Reshaping a nanobody against a bacterial Hpt domain protein

The target is a bacterial Hpt domain-containing protein, possibly just one domain of it. The site is a mostly helical surface where acidic side chains lie beside a hydrophobic, aromatic patch.

Target sequence: MAFGYQHPSTDGRWILSEVGMRDEHDSDGGPILSSFRDDPEMTELIDYFVKALPERIAALEEAWQAADVASLKRIAHQLKGSAVGFGFEAIGQAACELEAPLAEAPVGEDVVSGIEAQFRRLVDLCSRAAMDAS

Starting nanobody: QVQLQESGGGLVQAGGSLRLSCAASGSIISRSVNGWYRQAPGKEREFVATISRSGSTYYADSVKGRFTISRDNAKNTVYLQMNSLKPEDTAVYYCAVKYLDEDSGFILTRYWGQGTQVTVSS

Predicted starting complex, target first:
């Protein structure tokens, strides 16, 4: 087998499977923790990402109130690309679910009215992202 | 476009020391988490040491107290000082850089060097 490119993961001491198996996006409304939270390489990077989310939430809400489809799509695309890499798989999935209908070509229809649930879920998950449970 | 070049590997007797260097072709070290990994023949690549953007350091238990990671942001270079080397430290050592691109929506990009061989004879 030829040596392939490998992402730098050092989770030999860290267990990620329980976060990936849990369905936290509807169950209790509590904090959402990164699946990389116990990785010393990721700690400061995760903190940087979490601290940037309030600005992302504000941008999403502004775009929503303005019915600004282009901005909603752009922000959802960015969150889809970044959130999984920081170990927030639920946020990445919610971003994907918001982006997909925005990428479709509506025929004279108000696409924004049909995606309110996806928008609110993404904002809710982003607002719950945290470094720890306490 | 970013390239990492390791140097400083070689053959050394047990108990000896080596210093590895990793020079980056761009000015990315100061905005990155920098690390060293190693891979012995027939084994998975394993974590050795990392230094965070703020300068905090972390080490694998097997090297703690013997290895020291550092960096020089002005020279855009990361170092691994390896003391009290043991035959089990024999491996190819890889420099890794995790660059955070805040301008592209917080995209995290990983760069790897080509590796440098460290061989510790008994």
């Amino acid at each position: 087998m030829a040596f392939g490119y490998q992402h730098p993961s050092t989770d030999g001491r860290w267990i990620l499977s329980e976060v990936g198996m849990r369905d936290e996006h509807d169950s209790d409304g509590g904090p959402i923790l990164s699946s990389f939270r116990d990785d010393p390489e990721m700690t400061e990077l995760i903190d940087y990402f979490v601290k940037a989310l309030p600005e992302r939430i504000a941008a999403l809400e502004e775009a929503w109130q303005a019915a600004d489809v282009a901005s909603l799509k752009r922000i959802a695309h960015q969150l889809k690309g970044s959130a999984v890499g920081f170990g927030f798989e639920a946020i990445g999935q919610a971003a994907c679910e918001l982006e997909a209908p925005l990428a479709e070509a509506p025929v004279g229809e108000d696409v924004v009215s049909g995606i309110e649930a996806q928008f609110r879920r993404l904002v809710d998950l982003c607002s719950r992202a945290a470094m720890d449970a306490s | 476009q970013v390239q990492l070049q390791e140097s400083g590997g070689g053959l050394v007797q047990a108990g000896g020391s080596l210093r590895l260097s990793c020079a980056a072709s761009g000015s990315i070290i100061s905005r990155s988490v920098n690390g060293w990994y190693r891979q012995a023949p027939g084994k998975e690549r394993e974590f050795v040491a990392t230094i965070s953007r703020s300068g905090s350091t972390y080490y694998a238990d097997s090297v703690k107290g013997r290895f020291t990671i550092s960096r020089d942001n002005a020279k855009n270079t990361v170092y691994l000082q390896m003391n009290s080397l043991k035959p089990e430290d024999t491996a190819v050592y890889y420099c890794a850089v995790k660059y955070l691109d805040e301008d592209s929506g917080f995209i995290l990009t990983r760069y790897w060097g080509q590796g440098t061989q460290v061989t510790v004879s008994s």

Numbering is sequential along each chain and follows no antibody scheme. Initially, the binder's CDR1 and framework meet target Glu41, CDR2 covers target Pro40 and Glu44, and CDR3 lies across target Leu45, Tyr48 and Phe86.

All structures and effects on binding here are a prediction model's presumably reasonable guesses, and none is measured. Each step is compared with the parent sequence, the best design so far.

Step 1. What does V33Y/S52D do in CDR1 and CDR2?

Prediction: The pair greatly impairs binding. In the parent sequence, Val33 rests against target Glu41 and Leu45, and Ser52 hydrogen-bonds to target Glu44. The variant cannot be placed reliably. Crowding by tyrosine or repulsion between aspartate and glutamate could be responsible.

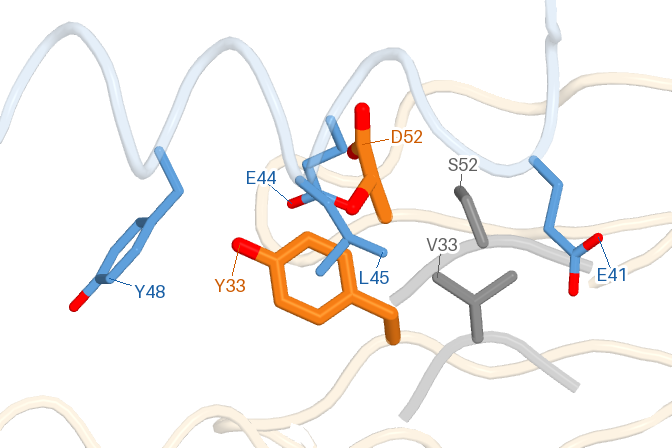
V33Y/S52D, with old side chains in gray, new ones in orange, and target Glu41, Glu44, Leu45 and Tyr48 in blue. Each close-up shows one of several predicted models, with close polar atoms joined by dashes; some don't hold up in repeat predictions, and the text doesn't count them.

Step 2. What about S52R alone?

Prediction: It is far superior by the score and becomes the parent sequence. Arginine trades serine's hydrogen bond to target Glu44 for one to the backbone of target Pro40, while still lying against Glu44. Binder Ser56 and Glu102 gain hydrogen bonds to target Glu44 and Tyr48, respectively, though binder Lys98 loses its salt bridge to target Glu41. A long, positive donor plausibly suits this acidic stretch.

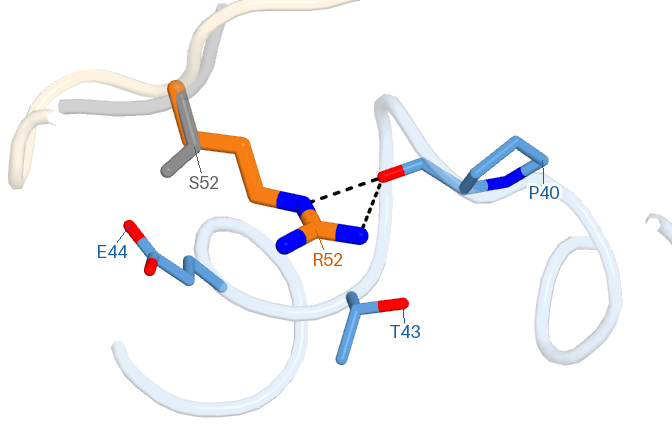
S52R beside target Pro40, Thr43 and Glu44.

Step 3. How does CDR2 respond to S54L/S56K?

Prediction: Expected affinity is much lower. Both serines hydrogen-bond to target Glu44 in the parent sequence, and the variant has no dependable binding mode. Losing these small hydroxyl donors may be the cause.

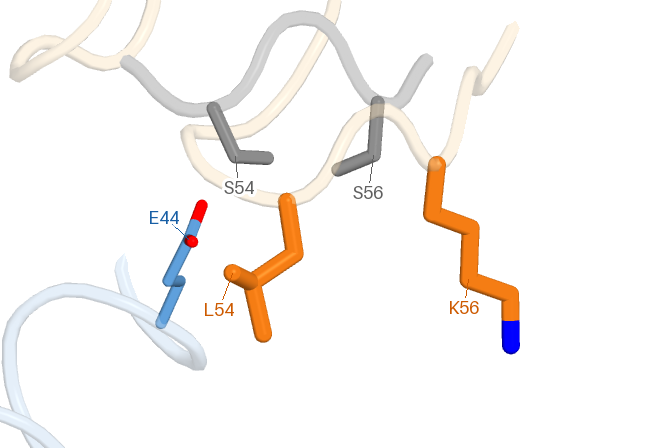
S54L/S56K near target Glu44.

Step 4. Does F106Y in CDR3 make a difference?

Prediction: The substitution is about neutral, so the parent sequence stays. Phenylalanine touches target Tyr48 and Phe86, while tyrosine touches target Tyr48, Phe49 and Ala52. The ring seems to exchange one set of nonpolar contacts for a comparable one.

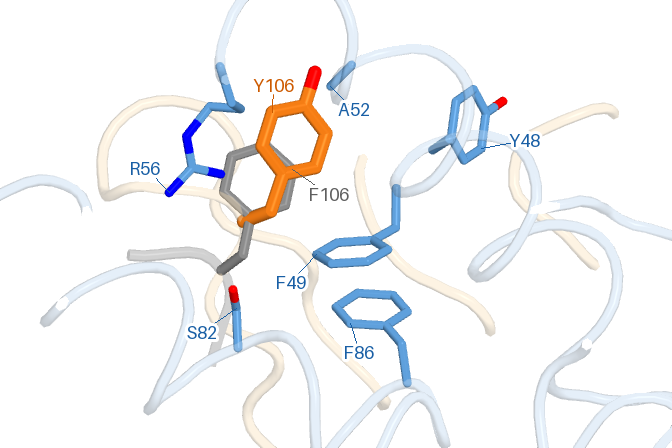
F106Y among target Tyr48, Phe49, Ala52 and Phe86.

Step 5. What follows from R52K/S56G in CDR2?

Prediction: The variant is inferior by the score. Lysine stays against target Glu44 but lacks arginine's bond to the target Pro40 backbone, and glycine gives up serine's bond to Glu44. Either loss could matter, even with the charge preserved.

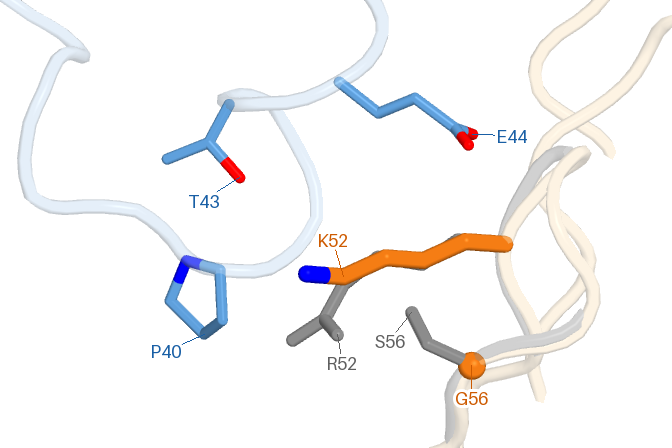
R52K/S56G near target Pro40, Thr43 and Glu44, with the old binder overlaid on the new pose.

Step 6. How does Y58L in CDR2 fare?

Prediction: It is deleterious. Leucine touches target Pro40 as tyrosine does, but contacts shift elsewhere: binder Ser56 loses its bond to target Glu44, and a salt bridge to target Glu41 passes from binder Arg110 to Lys98. A flat ring may cover proline better than a branched chain.

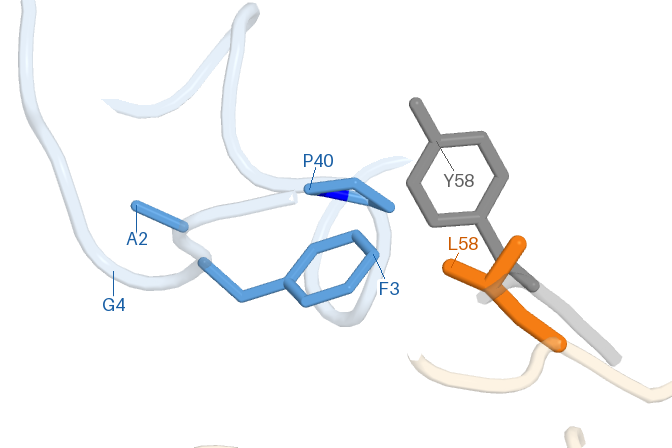
Y58L with target Ala2, Phe3, Gly4 and Pro40.

Step 7. What happens with V33K/F106Q, in CDR1 and CDR3?

Prediction: Binding is severely impaired, and no trustworthy complex emerges. The parent sequence sets Val33 against target Glu41 and Leu45, and Phe106 against target Tyr48 and Phe86. Both replacements are polar and probably costly to bury, but their effects cannot be separated.

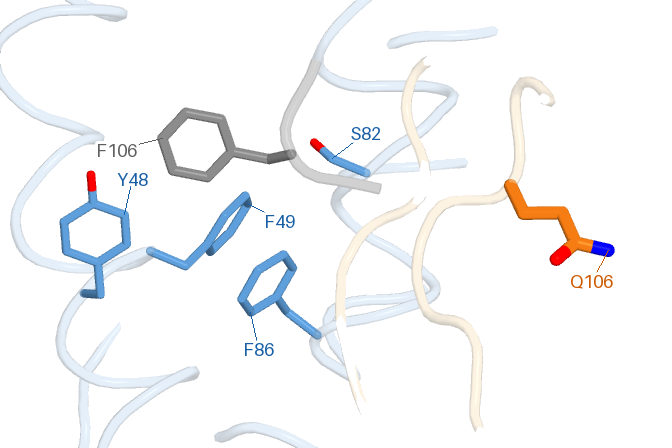
F106Q overlaid on the earlier pose, near target Tyr48, Phe49, Ser82 and Phe86.

Step 8. What does T50Y/S54D bring to CDR2?

Prediction: Computed affinity is far lower. Tyrosine keeps threonine's contacts with target Pro40 and Glu41 and adds hydrogen bonds to their backbone. Aspartate keeps the backbone bond to target Glu44 but loses serine's side-chain bond and brings two negative charges together. That repulsion may outweigh any gain, though tyrosine's bulk could also contribute.

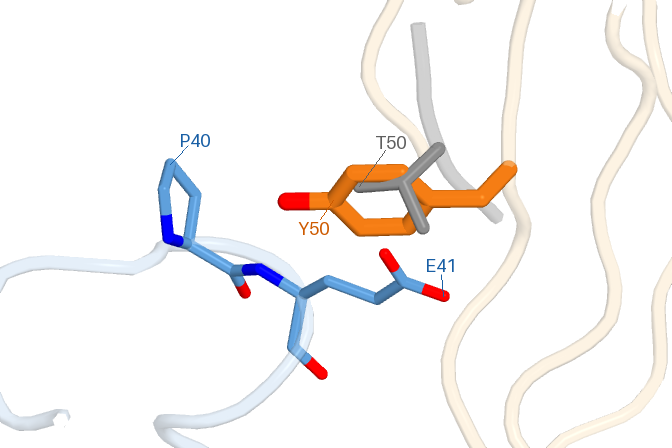
T50Y against target Pro40 and Glu41.

Step 9. How does CDR3 respond to K98F/L100V?

Prediction: The pair is beneficial, and both substitutions join the parent sequence. Like lysine, binder Phe98 touches target Met42 and Leu45, and it also reaches target Glu41. Binder Val100 keeps leucine's contacts with target Tyr48 and Phe86 but not Leu45. A ring may suit these largely nonpolar neighbors better than a charge, although neither substitution is tested alone.

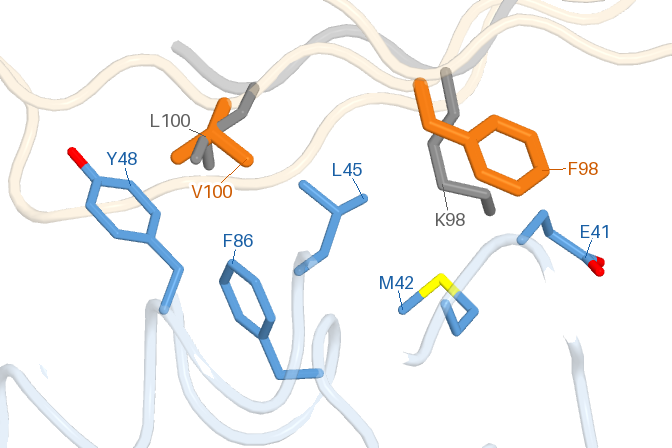
K98F/L100V with target Glu41, Met42, Leu45, Tyr48 and Phe86.

Step 10. What does Y58L do in this new background?

Prediction: It is inferior by the score, as before. Both side chains meet target Pro40 and nothing else shifts, so the contacts do not explain the loss.

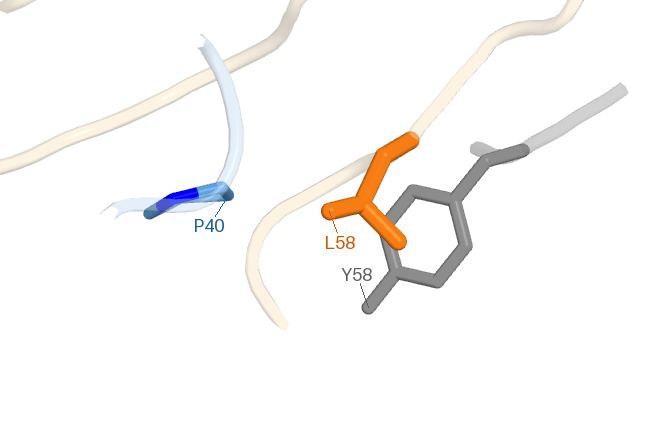
Y58L beside target Pro40.

Step 11. What about F98V/V100W in CDR3?

Prediction: The combination is strongly deleterious. In the parent sequence, Phe98 covers target Glu41, Met42 and Leu45, and Val100 meets target Tyr48 and Phe86. The variant's placement is uncertain. Reversing large and small might leave a gap at one position and crowd the other.

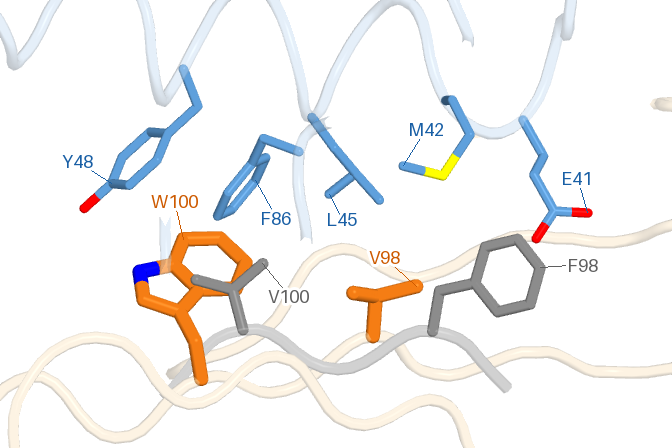
F98V/V100W near target Glu41, Met42, Leu45, Tyr48 and Phe86.

Step 12. How does R110Y, late in CDR3, fare?

Prediction: Modelled affinity is much lower, with no convincing docked arrangement. Arginine lies against target Phe36 and hydrogen-bonds to the backbone of target Gly85. Tyrosine probably cannot reproduce that geometry, and it removes a positive charge near an acidic surface.

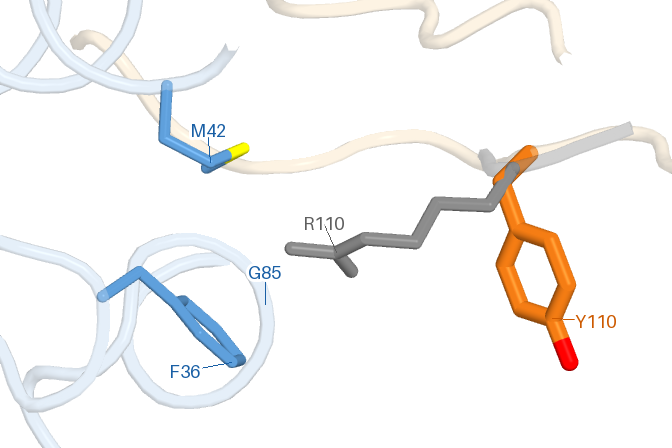
R110Y overlaid on the earlier pose, near target Phe36, Met42 and Gly85.

Step 13. What comes of T50N/F106Q, in CDR2 and CDR3?

Prediction: The variant is far inferior by the score. In the parent sequence, Thr50 touches target Glu41, and Phe106 touches target Tyr48 and Ala52. The new contacts cannot be read with confidence. Glutamine on a nonpolar patch is again a suspect, though again it is not the only change.

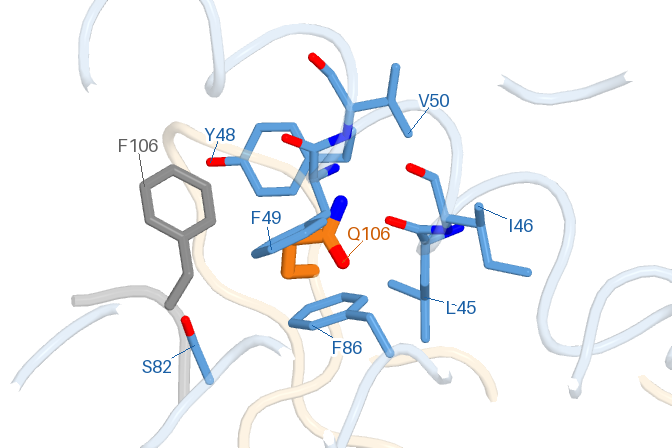
F106Q overlaid on the earlier pose, among target Leu45, Tyr48, Phe49 and Phe86.

Step 14. What does T50F/R52I do in CDR2?

Prediction: It greatly impairs binding and leaves the pose unresolved. Isoleucine's side chain cannot supply arginine's hydrogen bond to target Pro40, and phenylalanine may be too large for threonine's place against target Glu41.

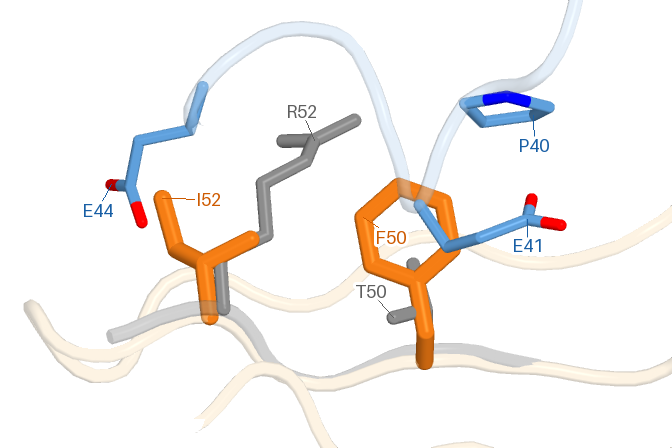
T50F/R52I overlaid on the earlier pose, beside target Pro40, Glu41 and Glu44.

Step 15. How about F98Y/F106I in CDR3?

Prediction: Expected affinity is far lower, and no reliable pose is found. Tyrosine adds a hydroxyl where binder Phe98 meets target Glu41, Met42 and Leu45. Isoleucine branches close to the backbone where binder Phe106 meets target Tyr48 and Ala52. Either might fit poorly.

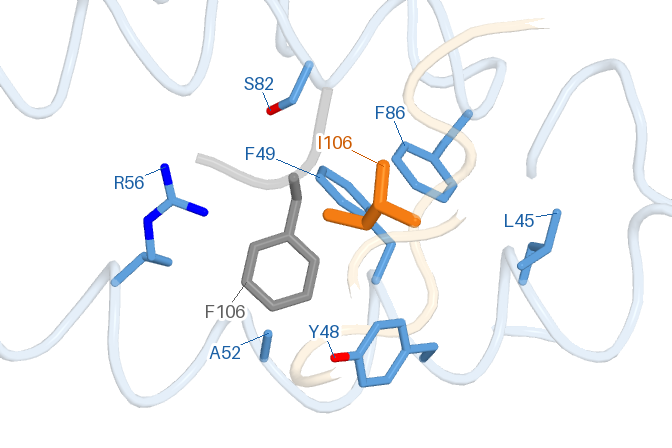
F106I overlaid on the earlier pose, among target Tyr48, Phe49, Ala52 and Phe86.

Step 16. What is the effect of F106E alone?

Prediction: It is highly deleterious. A carboxylate replaces the ring lying against target Tyr48 and Ala52, and the binder finds no credible position. This suggests that the patch resists a buried negative charge.

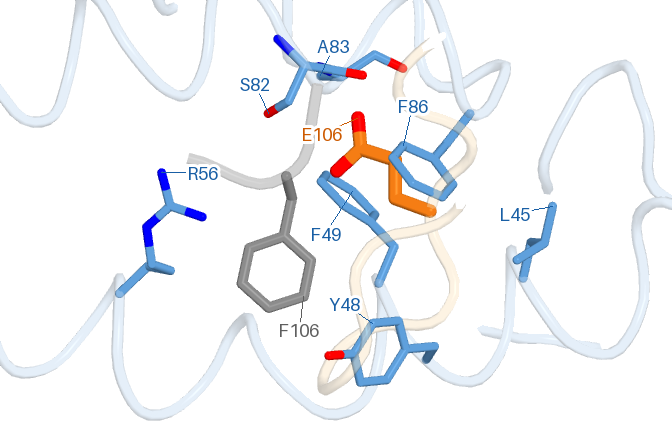
F106E overlaid on the earlier pose, near target Tyr48, Phe49, Arg56 and Phe86.

Step 17. What happens with G105F/F106L in CDR3?

Prediction: Computed affinity is higher, and this becomes the parent sequence. Glycine's backbone hydrogen bond to target Ser82 gives way to a ring touching target Ala52, Arg56, Gln78, Leu79 and Ser82. Binder Leu106 keeps contact with target Tyr48 and exchanges target Ala52 for Phe49 and Phe86. Broader nonpolar coverage is the likely benefit, with credit going to the pair.

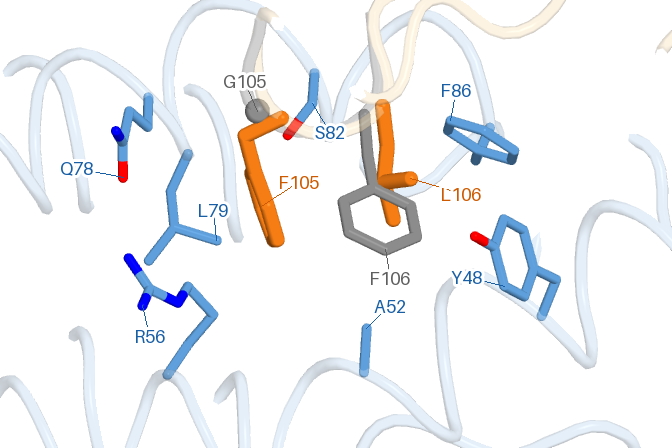
G105F/F106L with target Tyr48, Ala52, Arg56, Gln78, Leu79, Ser82 and Phe86.

Step 18. How does S54D/F98L, in CDR2 and CDR3, fare?

Prediction: It impairs binding, so the parent sequence stands. Aspartate again replaces serine's side-chain bond to target Glu44 with a like charge, although binder Arg53 gains a salt bridge there. Leucine touches target Leu45, where phenylalanine covers target Glu41 and Met42. Repulsion, reduced packing or both may be responsible.

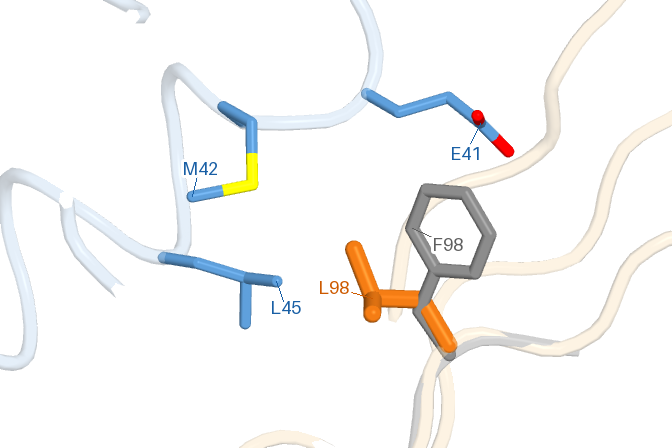
F98L near target Glu41, Met42 and Leu45, with the old binder overlaid on the new pose.

The best design overall carries S52R/K98F/L100V/G105F/F106L. It is far superior to the start by the score, and its interface is predicted with confidence.

Final sequence: QVQLQESGGGLVQAGGSLRLSCAASGSIISRSVNGWYRQAPGKEREFVATIRRSGSTYYADSVKGRFTISRDNAKNTVYLQMNSLKPEDTAVYYCAVFYVDEDSFLILTRYWGQGTQVTVSS

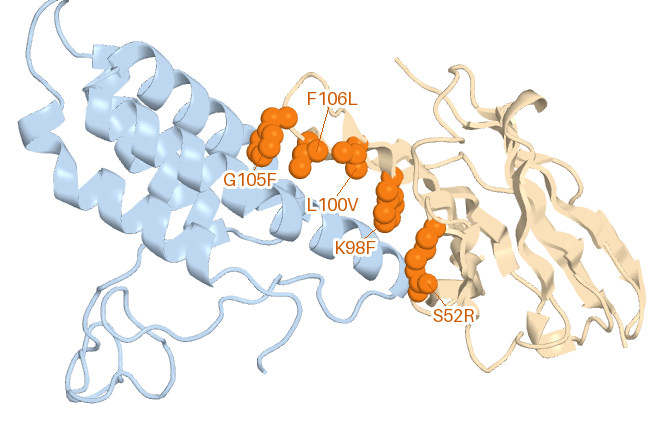
The final complex, with the target pale blue, the binder pale orange and the side chains that differ from the start as orange spheres.

On the target's acidic side, around Pro40, Glu41 and Glu44, the predictions favor hydrogen-bond donors on the binder: arginine at 52 and serine at 54. They also prefer tyrosine to leucine at 58. Binder Val33 and Thr50 seem best kept small, though both are changed only in pairs.

Across the hydrophobic patch, the predictions favor nonpolar CDR3 pairs, Phe98 with Val100 and Phe105 with Leu106, plus binder Arg110 reaching the target Gly85 backbone. They argue against acidic side chains beside target Glu44, strongly polar ones at binder position 106, and giving up either arginine that bonds to the target's backbone.